Interviewer: The surface this nanobody covers is a helical patch and a neighbouring strand on a bacterial ABM domain-containing protein.

The target sequence is: MILVTGSAIARQDSIDEVRRLSLEHVQRSRAEPGCISHAVHVDCENPLKFVFIEQWADRAALLAHFAVPASRGFARALQALVSEPTTLEVYDAARMTGL

The starting nanobody is: QVQLQESGGGLVQAGGSLRLSCAGSGRTSKSYVLAWFRQAPGKEREFVSSIWRSDGYLVYRDSVKGRFTIARDNAANAVYLQMNSLKPEDTAVYYCAAIRIQRPDFYWGQGTQVTVSS

This is the structural model for those sequences.
């Protein structure tokens, strides 16, 4: 299972647009093959910071997601709306059970 | 910037083999994924295979497992896709890609045509 974490810090004048684009992106992504979950959150300590938490079945599903034209369009649009470079981290992870 | 150029495409009969090459891919750092995608007429570009530079992990689309092999050749500074037991369904333009995961950024080649006839 692949865990992805990402962040985008919106400019003050871009908050509403970042929210709308992010929600559309995650909602579309949930229908993609191998998407286990994709959600966006606002950081309680920084209301400009949007945090993405994603789970993908495997690396193939993640790469296919990155190649979707609408996903690439979202990434490009976000670059114009943030005050600093976005971040993204990818982990090969397994859910611990029986704890 | 990463500049990629595919070669090795062509016309082959079903059951045949082709070897695609992606020049320039060996200049990428370990932060990249090197991948092959393909696009048939009227269809979306789809994932075929990848090698993850960070850990050497190989990934294949289910429909090509056991038929296609991706490999790096450091001496040739290239990535290859060996395609065996080709089927008419494999007909597409094949694209090499280098993907910087943390951005993510895609660098695409121009594509090479593969045509599998019966």
């Amino acid at each position: 299972m692949i865990l992805v974490t990402g962040s985008a810090i919106a400019r003050q004048d871009s908050i509403d647009e970042v929210r709308r684009l992010s929600l559309e992106h995650v909602q579309r992504s949930r229908a993609e093959p191998g998407c286990i979950s994709h959600a966006v959150h606002v950081d309680c300590e920084n209301p400009l910071k949007f945090v993405f938490i994603e789970q993908w079945a495997d690396r193939a599903a993640l790469l296919a997601h990155f190649a979707v034209p609408a996903s690439r369009g979202f990434a490009r649009a976000l670059q114009a709306l943030v005050s600093e470079p976005t971040t993204l981290e990818v982990y090969d992870a397994a859910r611990m059970t029986g704890l | 910037q990463v500049q990629l150029q595919e070669s090795g495409g062509g016309l082959v009969q079903a059951g045949g083999s082709l070897r695609l090459s992606c020049a320039g891919s060996g200049r990428t750092s370990k932060s990249y994924v090197l991948a092959w995608f393909r696009q048939a007429p009227g269809k979306e570009r789809e994932f075929v295979s990848s090698i993850w530079r960070s850990d050497g992990y190989l990934v294949y689309r289910d429909s090509v497992k056991g038929r296609f092999t991706i490999a790096r050749d450091n001496a040739a500074n290239a990535v290859y896709l060996q395609m065996n037991s080709l089927k008419p369904e494999d007909t597409a333009v094949y694209y090499c890609a280098a993907i910087r995961i943390q951005r993510p950024d895609f660098y695409w080649g121009q594509g090479t045509q593969v045509t599998v006839s019966s």

Numbering runs sequentially along each chain, with no antibody scheme. How is a variant judged?

Designer: Against the parent, meaning the best design so far. Structures and outcomes alike are computed, and none is measured.

Interviewer: Take V33F. In CDR1, Val33 rests against the target's Leu63.

Designer: Predicted affinity is far lower. No reliable binding arrangement emerges, so I can only infer that a ring is too bulky for the space valine fills.

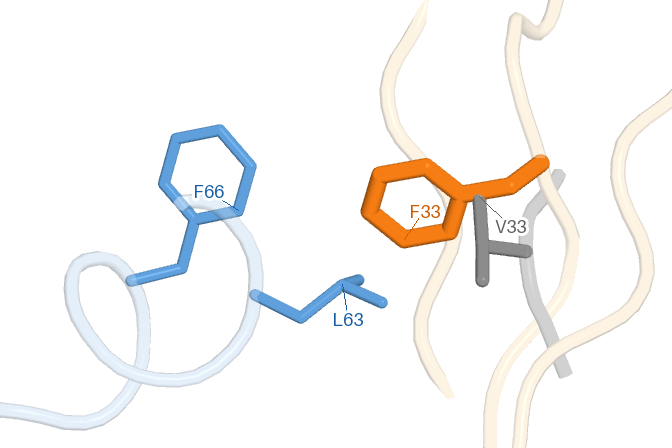
V33F near target Leu63 and Phe66, with the old side chain gray, the new one orange and target residues blue. In every panel, a dashed line is a polar contact in that particular model; the text goes by what most predictions agree on, which may be fewer bonds.

Interviewer: What about D55N+I101V+F106T? Asp55 forms a salt bridge with target Arg59, Ile101 touches target Phe66 and Val90, and Phe106 meets target Phe66, Ala67 and Arg72.

Designer: That is a much poorer predicted binder, with no dependable placement. It sheds a charge and nonpolar surface together, so no single swap can be blamed.

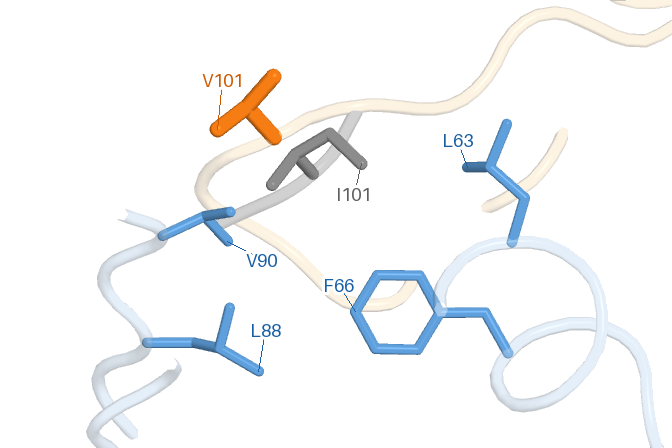
I101V, overlaid on the parent's pose, with target Leu63, Phe66, Leu88 and Val90.

Interviewer: W52D replaces a CDR2 tryptophan lying against target Arg59 and Leu63.

Designer: Predicted affinity falls sharply. Asp52 makes a salt bridge with Arg59, and binder Trp108 reaches target Ala67, while binder Pro104 leaves target Phe66. The charge pair apparently cannot replace a broad ring covering the helix.

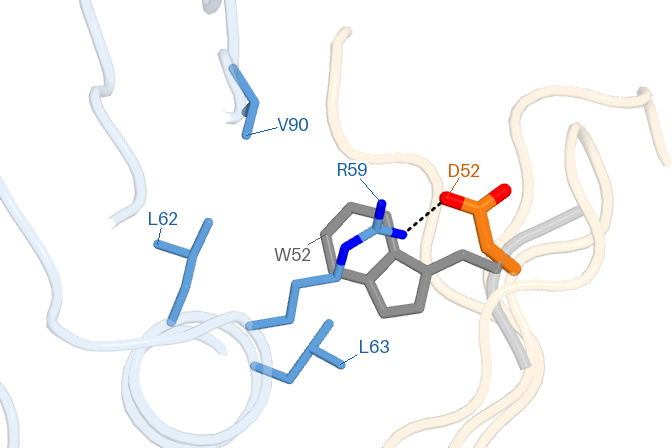
W52D beside target Arg59, Leu62, Leu63 and Val90.

Interviewer: And I101Q, at the CDR3 isoleucine touching target Phe66 and Val90?

Designer: It is a far poorer predicted binder. Gln101 only grazes target Leu88 and Val90, although binder Trp52 now reaches Val90 and Pro104 reaches Leu88. A polar amide probably suits this greasy patch badly.

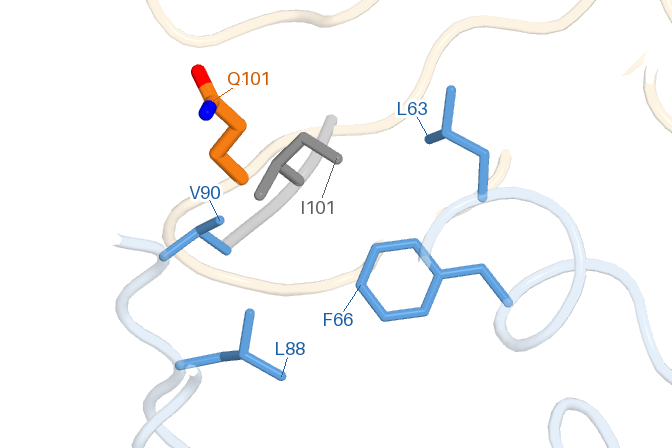
I101Q among target Leu63, Phe66, Leu88 and Val90.

Interviewer: I101W puts a large aromatic in place of that same isoleucine.

Designer: Predicted affinity is lower. Trp101 keeps target Val90 but loses Phe66. Elsewhere, binder Ile99 picks up Phe66, Trp52 touches Val90, and Gln102 forms a backbone-to-backbone hydrogen bond with target Leu88. The loop seems to adjust around the ring, suggesting that shape matters as well as hydrophobicity.

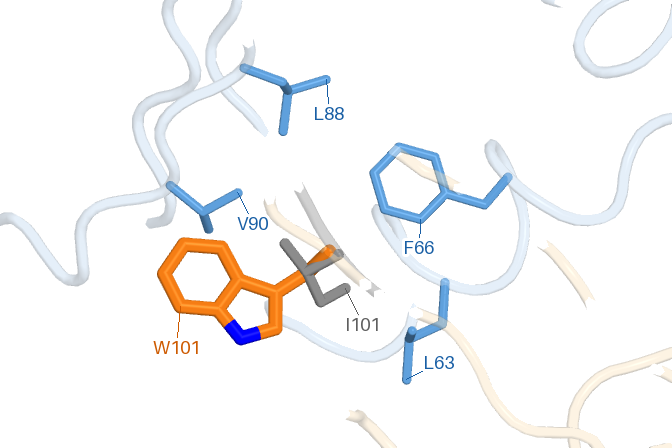
I101W with target Leu63, Phe66, Leu88 and Val90.

Interviewer: How does I101K fare, with lysine where isoleucine meets target Phe66 and Val90?

Designer: Its predicted affinity is much lower, and the complex cannot be modelled with confidence. Burying a charge among nonpolar side chains is a likely cost.

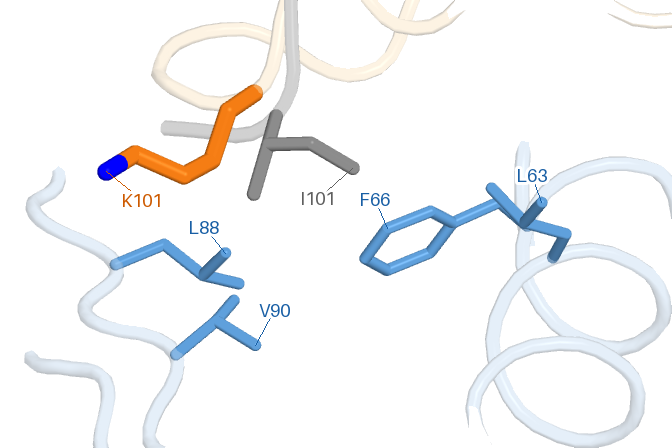
I101K near target Leu63, Phe66, Leu88 and Val90.

Interviewer: R103D reverses the charge of a CDR3 residue with no stable target contact.

Designer: The variant is a poorer predicted binder. Asp103 has no stable partner either, but binder Pro104 moves from target Phe66 to Ala75 and Gln79, and binder Asp105 forms a salt bridge with target Arg76. The swap may act indirectly, by shifting the loop.

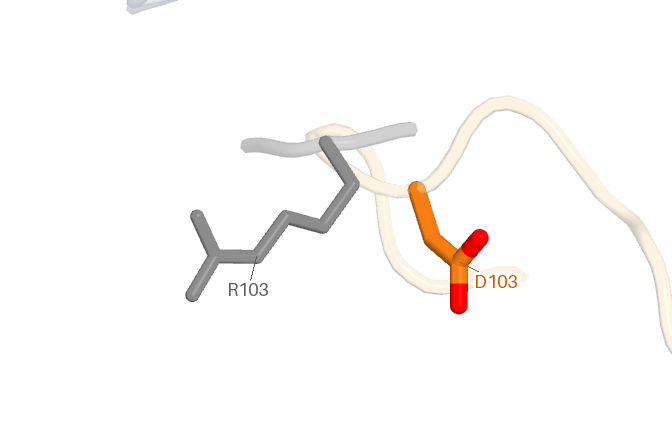
R103D, with no target residue near enough to draw.

Interviewer: W52Y exchanges one aromatic for another over target Arg59 and Leu63.

Designer: Predicted affinity drops steeply, leaving no trustworthy pose. With both aspartate and tyrosine falling short, I infer that this spot favors the size and shape of tryptophan's double ring.

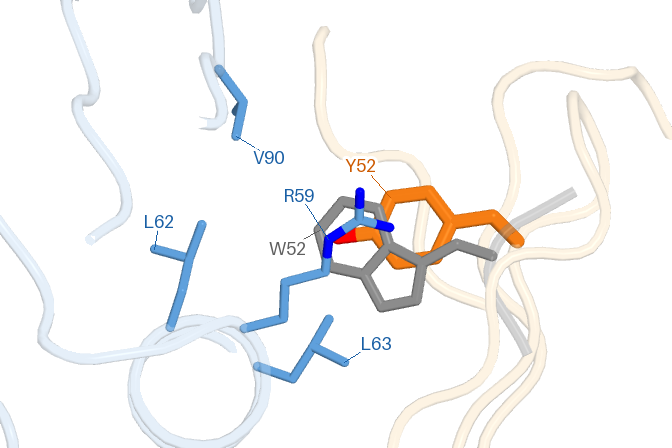
W52Y beside target Arg59, Leu62, Leu63 and Val90.

Interviewer: P104F changes the CDR3 proline that touches target Phe66.

Designer: Predicted affinity is higher, and this variant becomes the parent. Phe104 contacts target Phe66, Ala75 and Leu88, with a backbone hydrogen bond to Arg72. Binder Ile99 also gains target Leu63, and Trp108 gains target Ala67. The added nonpolar surface may help, as may freeing the backbone from proline's constraint.

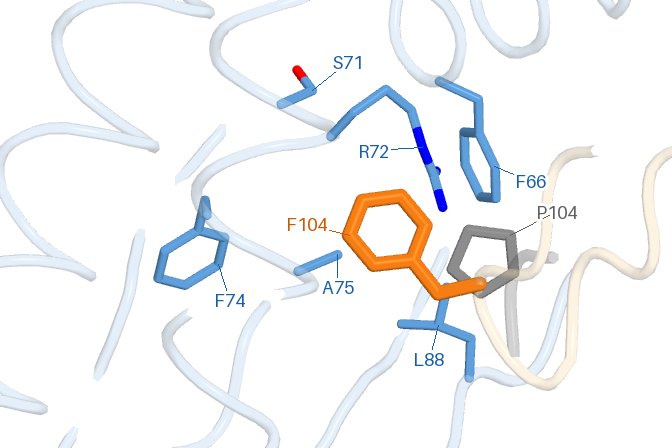
P104F among target Phe66, Arg72, Ala75 and Leu88.

Interviewer: On that parent, consider V33M+D55G+R103D. Val33 touches target Leu63, Asp55 pairs with target Arg59, and Arg103 now brushes target Pro85 and Thr86.

Designer: It is a much poorer predicted binder and has no convincing placement. R103D is unfavorable alone in the starting design, and methionine might crowd position 33, but their shares cannot be separated here.

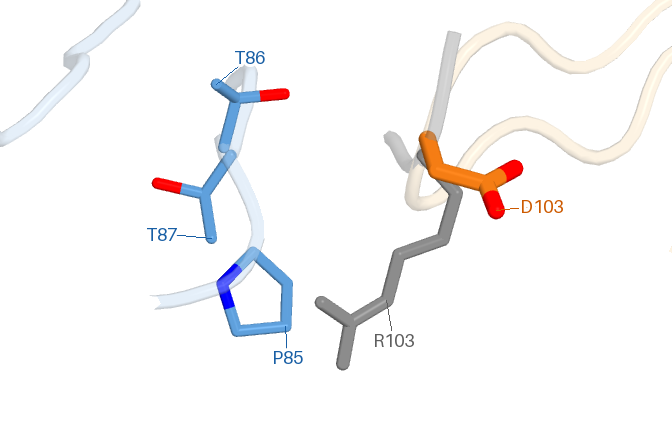
R103D, overlaid on the parent's pose, with target Pro85, Thr86 and Thr87.

Interviewer: What of Y57K+Q102R+F104V? Tyr57 leans on target Arg59. Gln102 hydrogen-bonds to target Glu89 and, backbone to backbone, to Leu88. Phe104 meets target Phe66, Ala75, Leu88 and Arg72.

Designer: This is a better predicted binder, and all three swaps carry forward. Lys57 still touches Arg59. Arg102 hydrogen-bonds to the Leu88 backbone and forms a salt bridge with Glu89. Val104 keeps only Phe66, and the binder's Ile99 and Trp108 contacts disappear. The new charge pair is a plausible contributor, though this variant doesn't isolate it. A large ring at 104 appears dispensable in this combination.

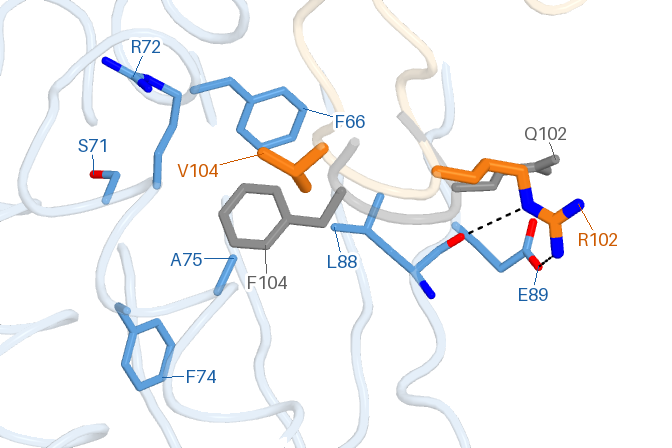
F104V and Q102R with target Phe66, Arg72, Ala75, Leu88 and Glu89.

Interviewer: V59Y alters the binder's Val59, which sits in CDR2 against the target's Arg59 and Ala60.

Designer: Predicted affinity goes down. Tyr59 touches and hydrogen-bonds to Arg59 but loses Ala60. Binder Lys57 also loses Arg59, and binder Asp55 ends up near target Asp92, a like charge. The larger side chain probably disturbs its neighbours more than a hydrogen bond repays.

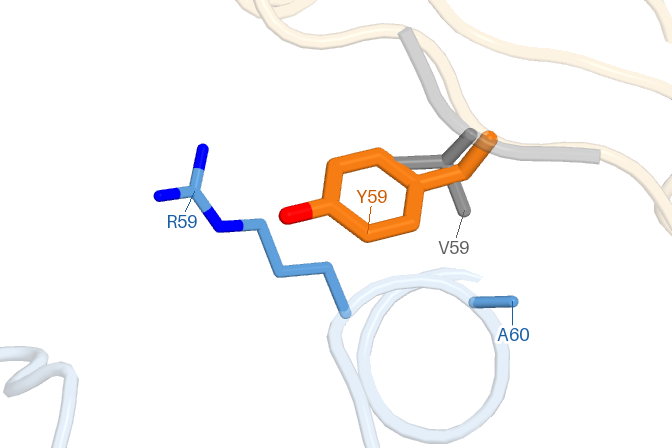
V59Y beside target Arg59 and Ala60.

Interviewer: R102D replaces the arginine bonded to target Glu89 and the Leu88 backbone.

Designer: That gives a poorer predicted binder. Asp102 loses both interactions and only skims Leu88, while binder Asp55 again approaches target Asp92. This supports the idea that a long, positive side chain suits the acidic spot on the strand.

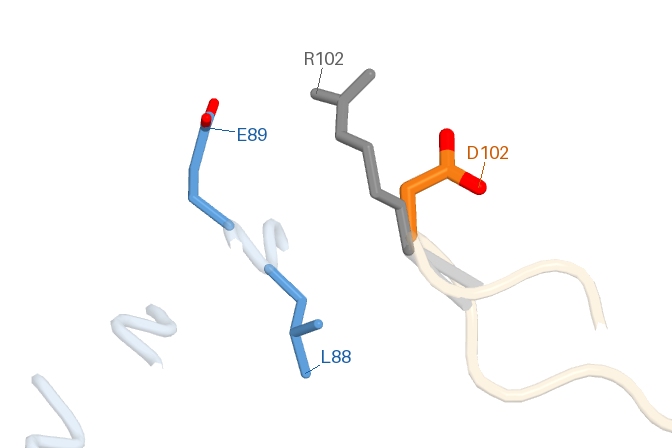
R102D near target Leu88 and Glu89.

Interviewer: And S50K+R102Y+F106Y? Ser50 in CDR2 lightly touches target Leu63, Arg102 holds target Leu88 and Glu89, and Phe106 covers target Phe66, Ala67 and Arg72.

Designer: Predicted affinity is far lower, with no reliable structure to explain why. A charge beside Leu63, removal of the Glu89 partner and an extra hydroxyl at 106 could each contribute.

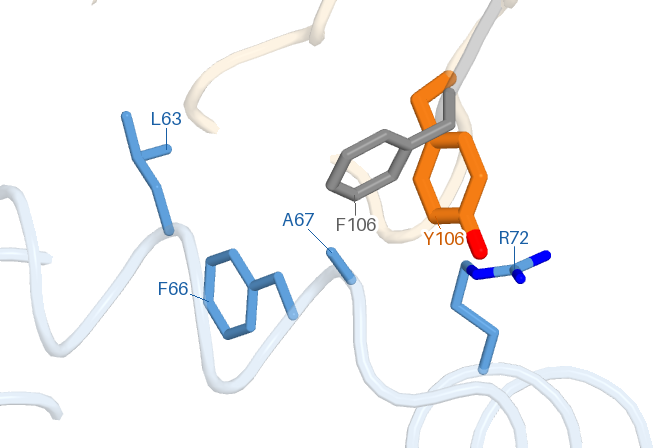
F106Y, overlaid on the parent's pose, with target Leu63, Phe66, Ala67 and Arg72.

Interviewer: D55G+I101V+F106M changes the salt bridge partner of target Arg59, the isoleucine on target Phe66 and Val90, and that same Phe106.

Designer: Predicted affinity is about unchanged, so the parent stays. Gly55 has no lasting contact, Val101 keeps both partners, and Met106 keeps target Phe66 and Ala67. Binder Phe37 gains target Ala64, Ile99 gains target Leu63, and Val104 makes a backbone hydrogen bond to target Arg72. Meanwhile binder Val33 loses Leu63, and Arg102 loses its bond to target Leu88. Gains may offset losses, and the Asp55 salt bridge seems dispensable in this setting.

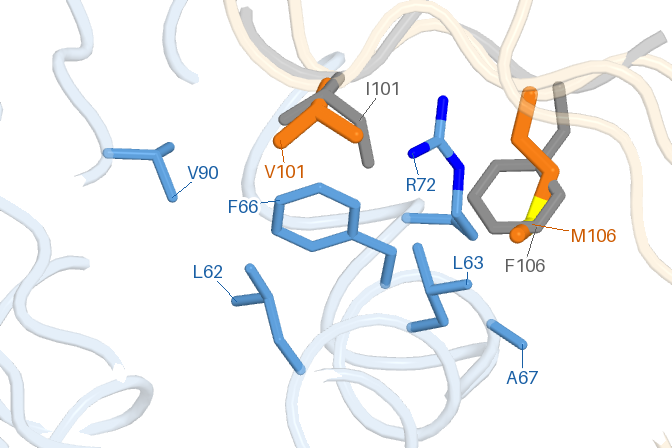
F106M and I101V with target Leu63, Phe66, Ala67, Arg72 and Val90.

Interviewer: How about Y32W+I101L+R102S? Tyr32 in CDR1 has no stable contact, Ile101 meets target Phe66 and Val90, and Arg102 bonds to target Leu88 and Glu89.

Designer: It is a poorer predicted binder. Trp32 finds no steady partner, Leu101 keeps only Phe66, and Ser102 just grazes Leu88. Binder Asp55 also sits near target Asp92. A looser hold on the strand is a reasonable explanation, without singling out one swap.

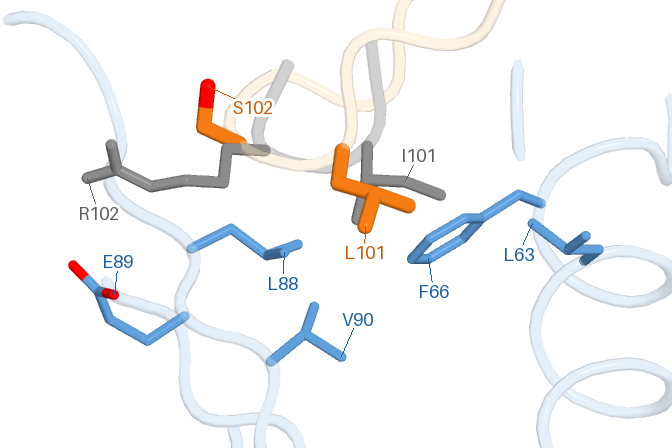
I101L and R102S with target Phe66, Leu88, Glu89 and Val90.

Interviewer: K57H replaces the CDR2 lysine lying along target Arg59.

Designer: Predicted affinity holds roughly level, and the parent is kept. His57 touches Arg59 too. Tyrosine, lysine and histidine all make this contact, which suggests a tolerant position that doesn't depend on lysine's charge.

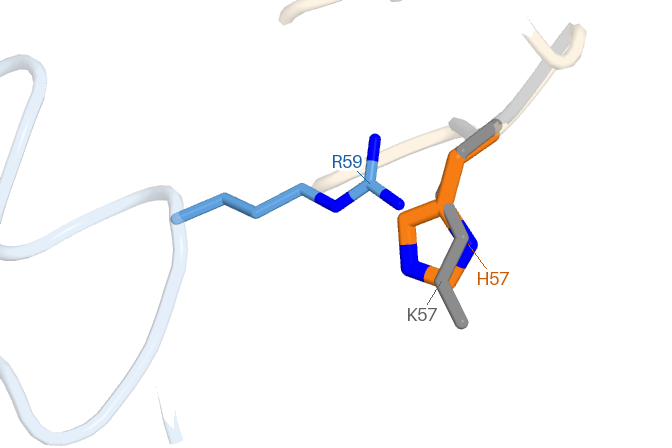
K57H beside target Arg59.

Interviewer: Consider S50V+D55Q+I101F. Ser50 brushes target Leu63, Asp55 pairs with target Arg59, and Ile101 rests on target Phe66 and Val90.

Designer: The variant is a far poorer predicted binder, without a credible pose. Phenylalanine may fit position 101 awkwardly, as tryptophan seems to, but the CDR2 swaps could matter as much.

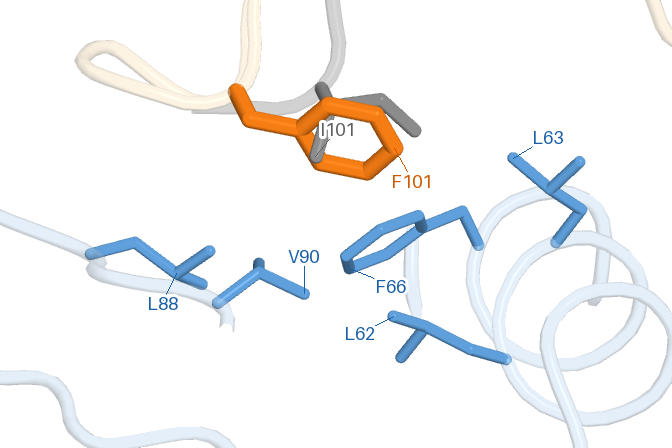
I101F among target Leu62, Leu63, Phe66, Leu88 and Val90.

Interviewer: Which design comes out best overall?

Designer: The one carrying Y57K+Q102R+P104V relative to the start. Its predicted affinity is far higher than the starting nanobody's, and its interface is modelled with confidence.

Its sequence is: QVQLQESGGGLVQAGGSLRLSCAGSGRTSKSYVLAWFRQAPGKEREFVSSIWRSDGKLVYRDSVKGRFTIARDNAANAVYLQMNSLKPEDTAVYYCAAIRIRRVDFYWGQGTQVTVSS

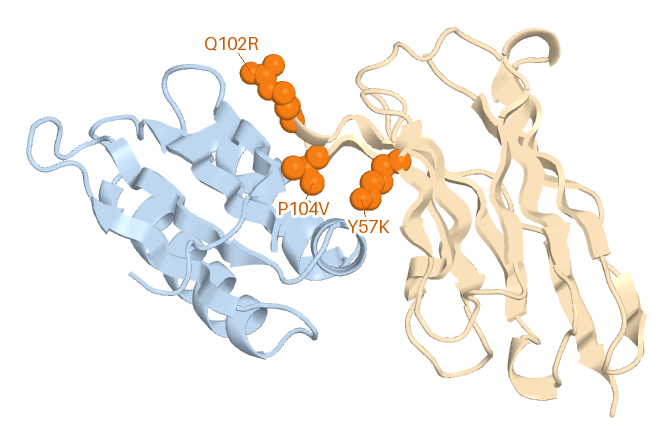
The whole final complex, with the target pale blue, the binder pale orange and side chains that differ from the start as orange spheres.

Interviewer: What does this target want from a binder?

Designer: The predictions favor closely fitted nonpolar cover for target Leu63, Phe66, Ala67 and Val90. On the binder, that means a small Val33 and a broad Trp52 over Leu63, supported by framework Phe37 and Phe47. Around Phe66, they favor a branched aliphatic at 101, valine at 104 and phenylalanine at 106. Phenylalanine also improves on proline at 104, and Val101 with Met106 is tolerated in one combination.

At the edges, they favor binder Arg102 reaching target Glu89 and the Leu88 backbone, and a compact binder Val59 against target Arg59 and Ala60. Binder position 57 is permissive, and Asp55's salt bridge can be given up in at least one setting.

They disfavor aromatic bulk at binder positions 33 and 59, replacing Trp52, polar, charged or oversized side chains at 101, and aspartate at 102 or 103. In these models, a new salt bridge or hydrogen bond to target Arg59 does not make up for lost nonpolar fit.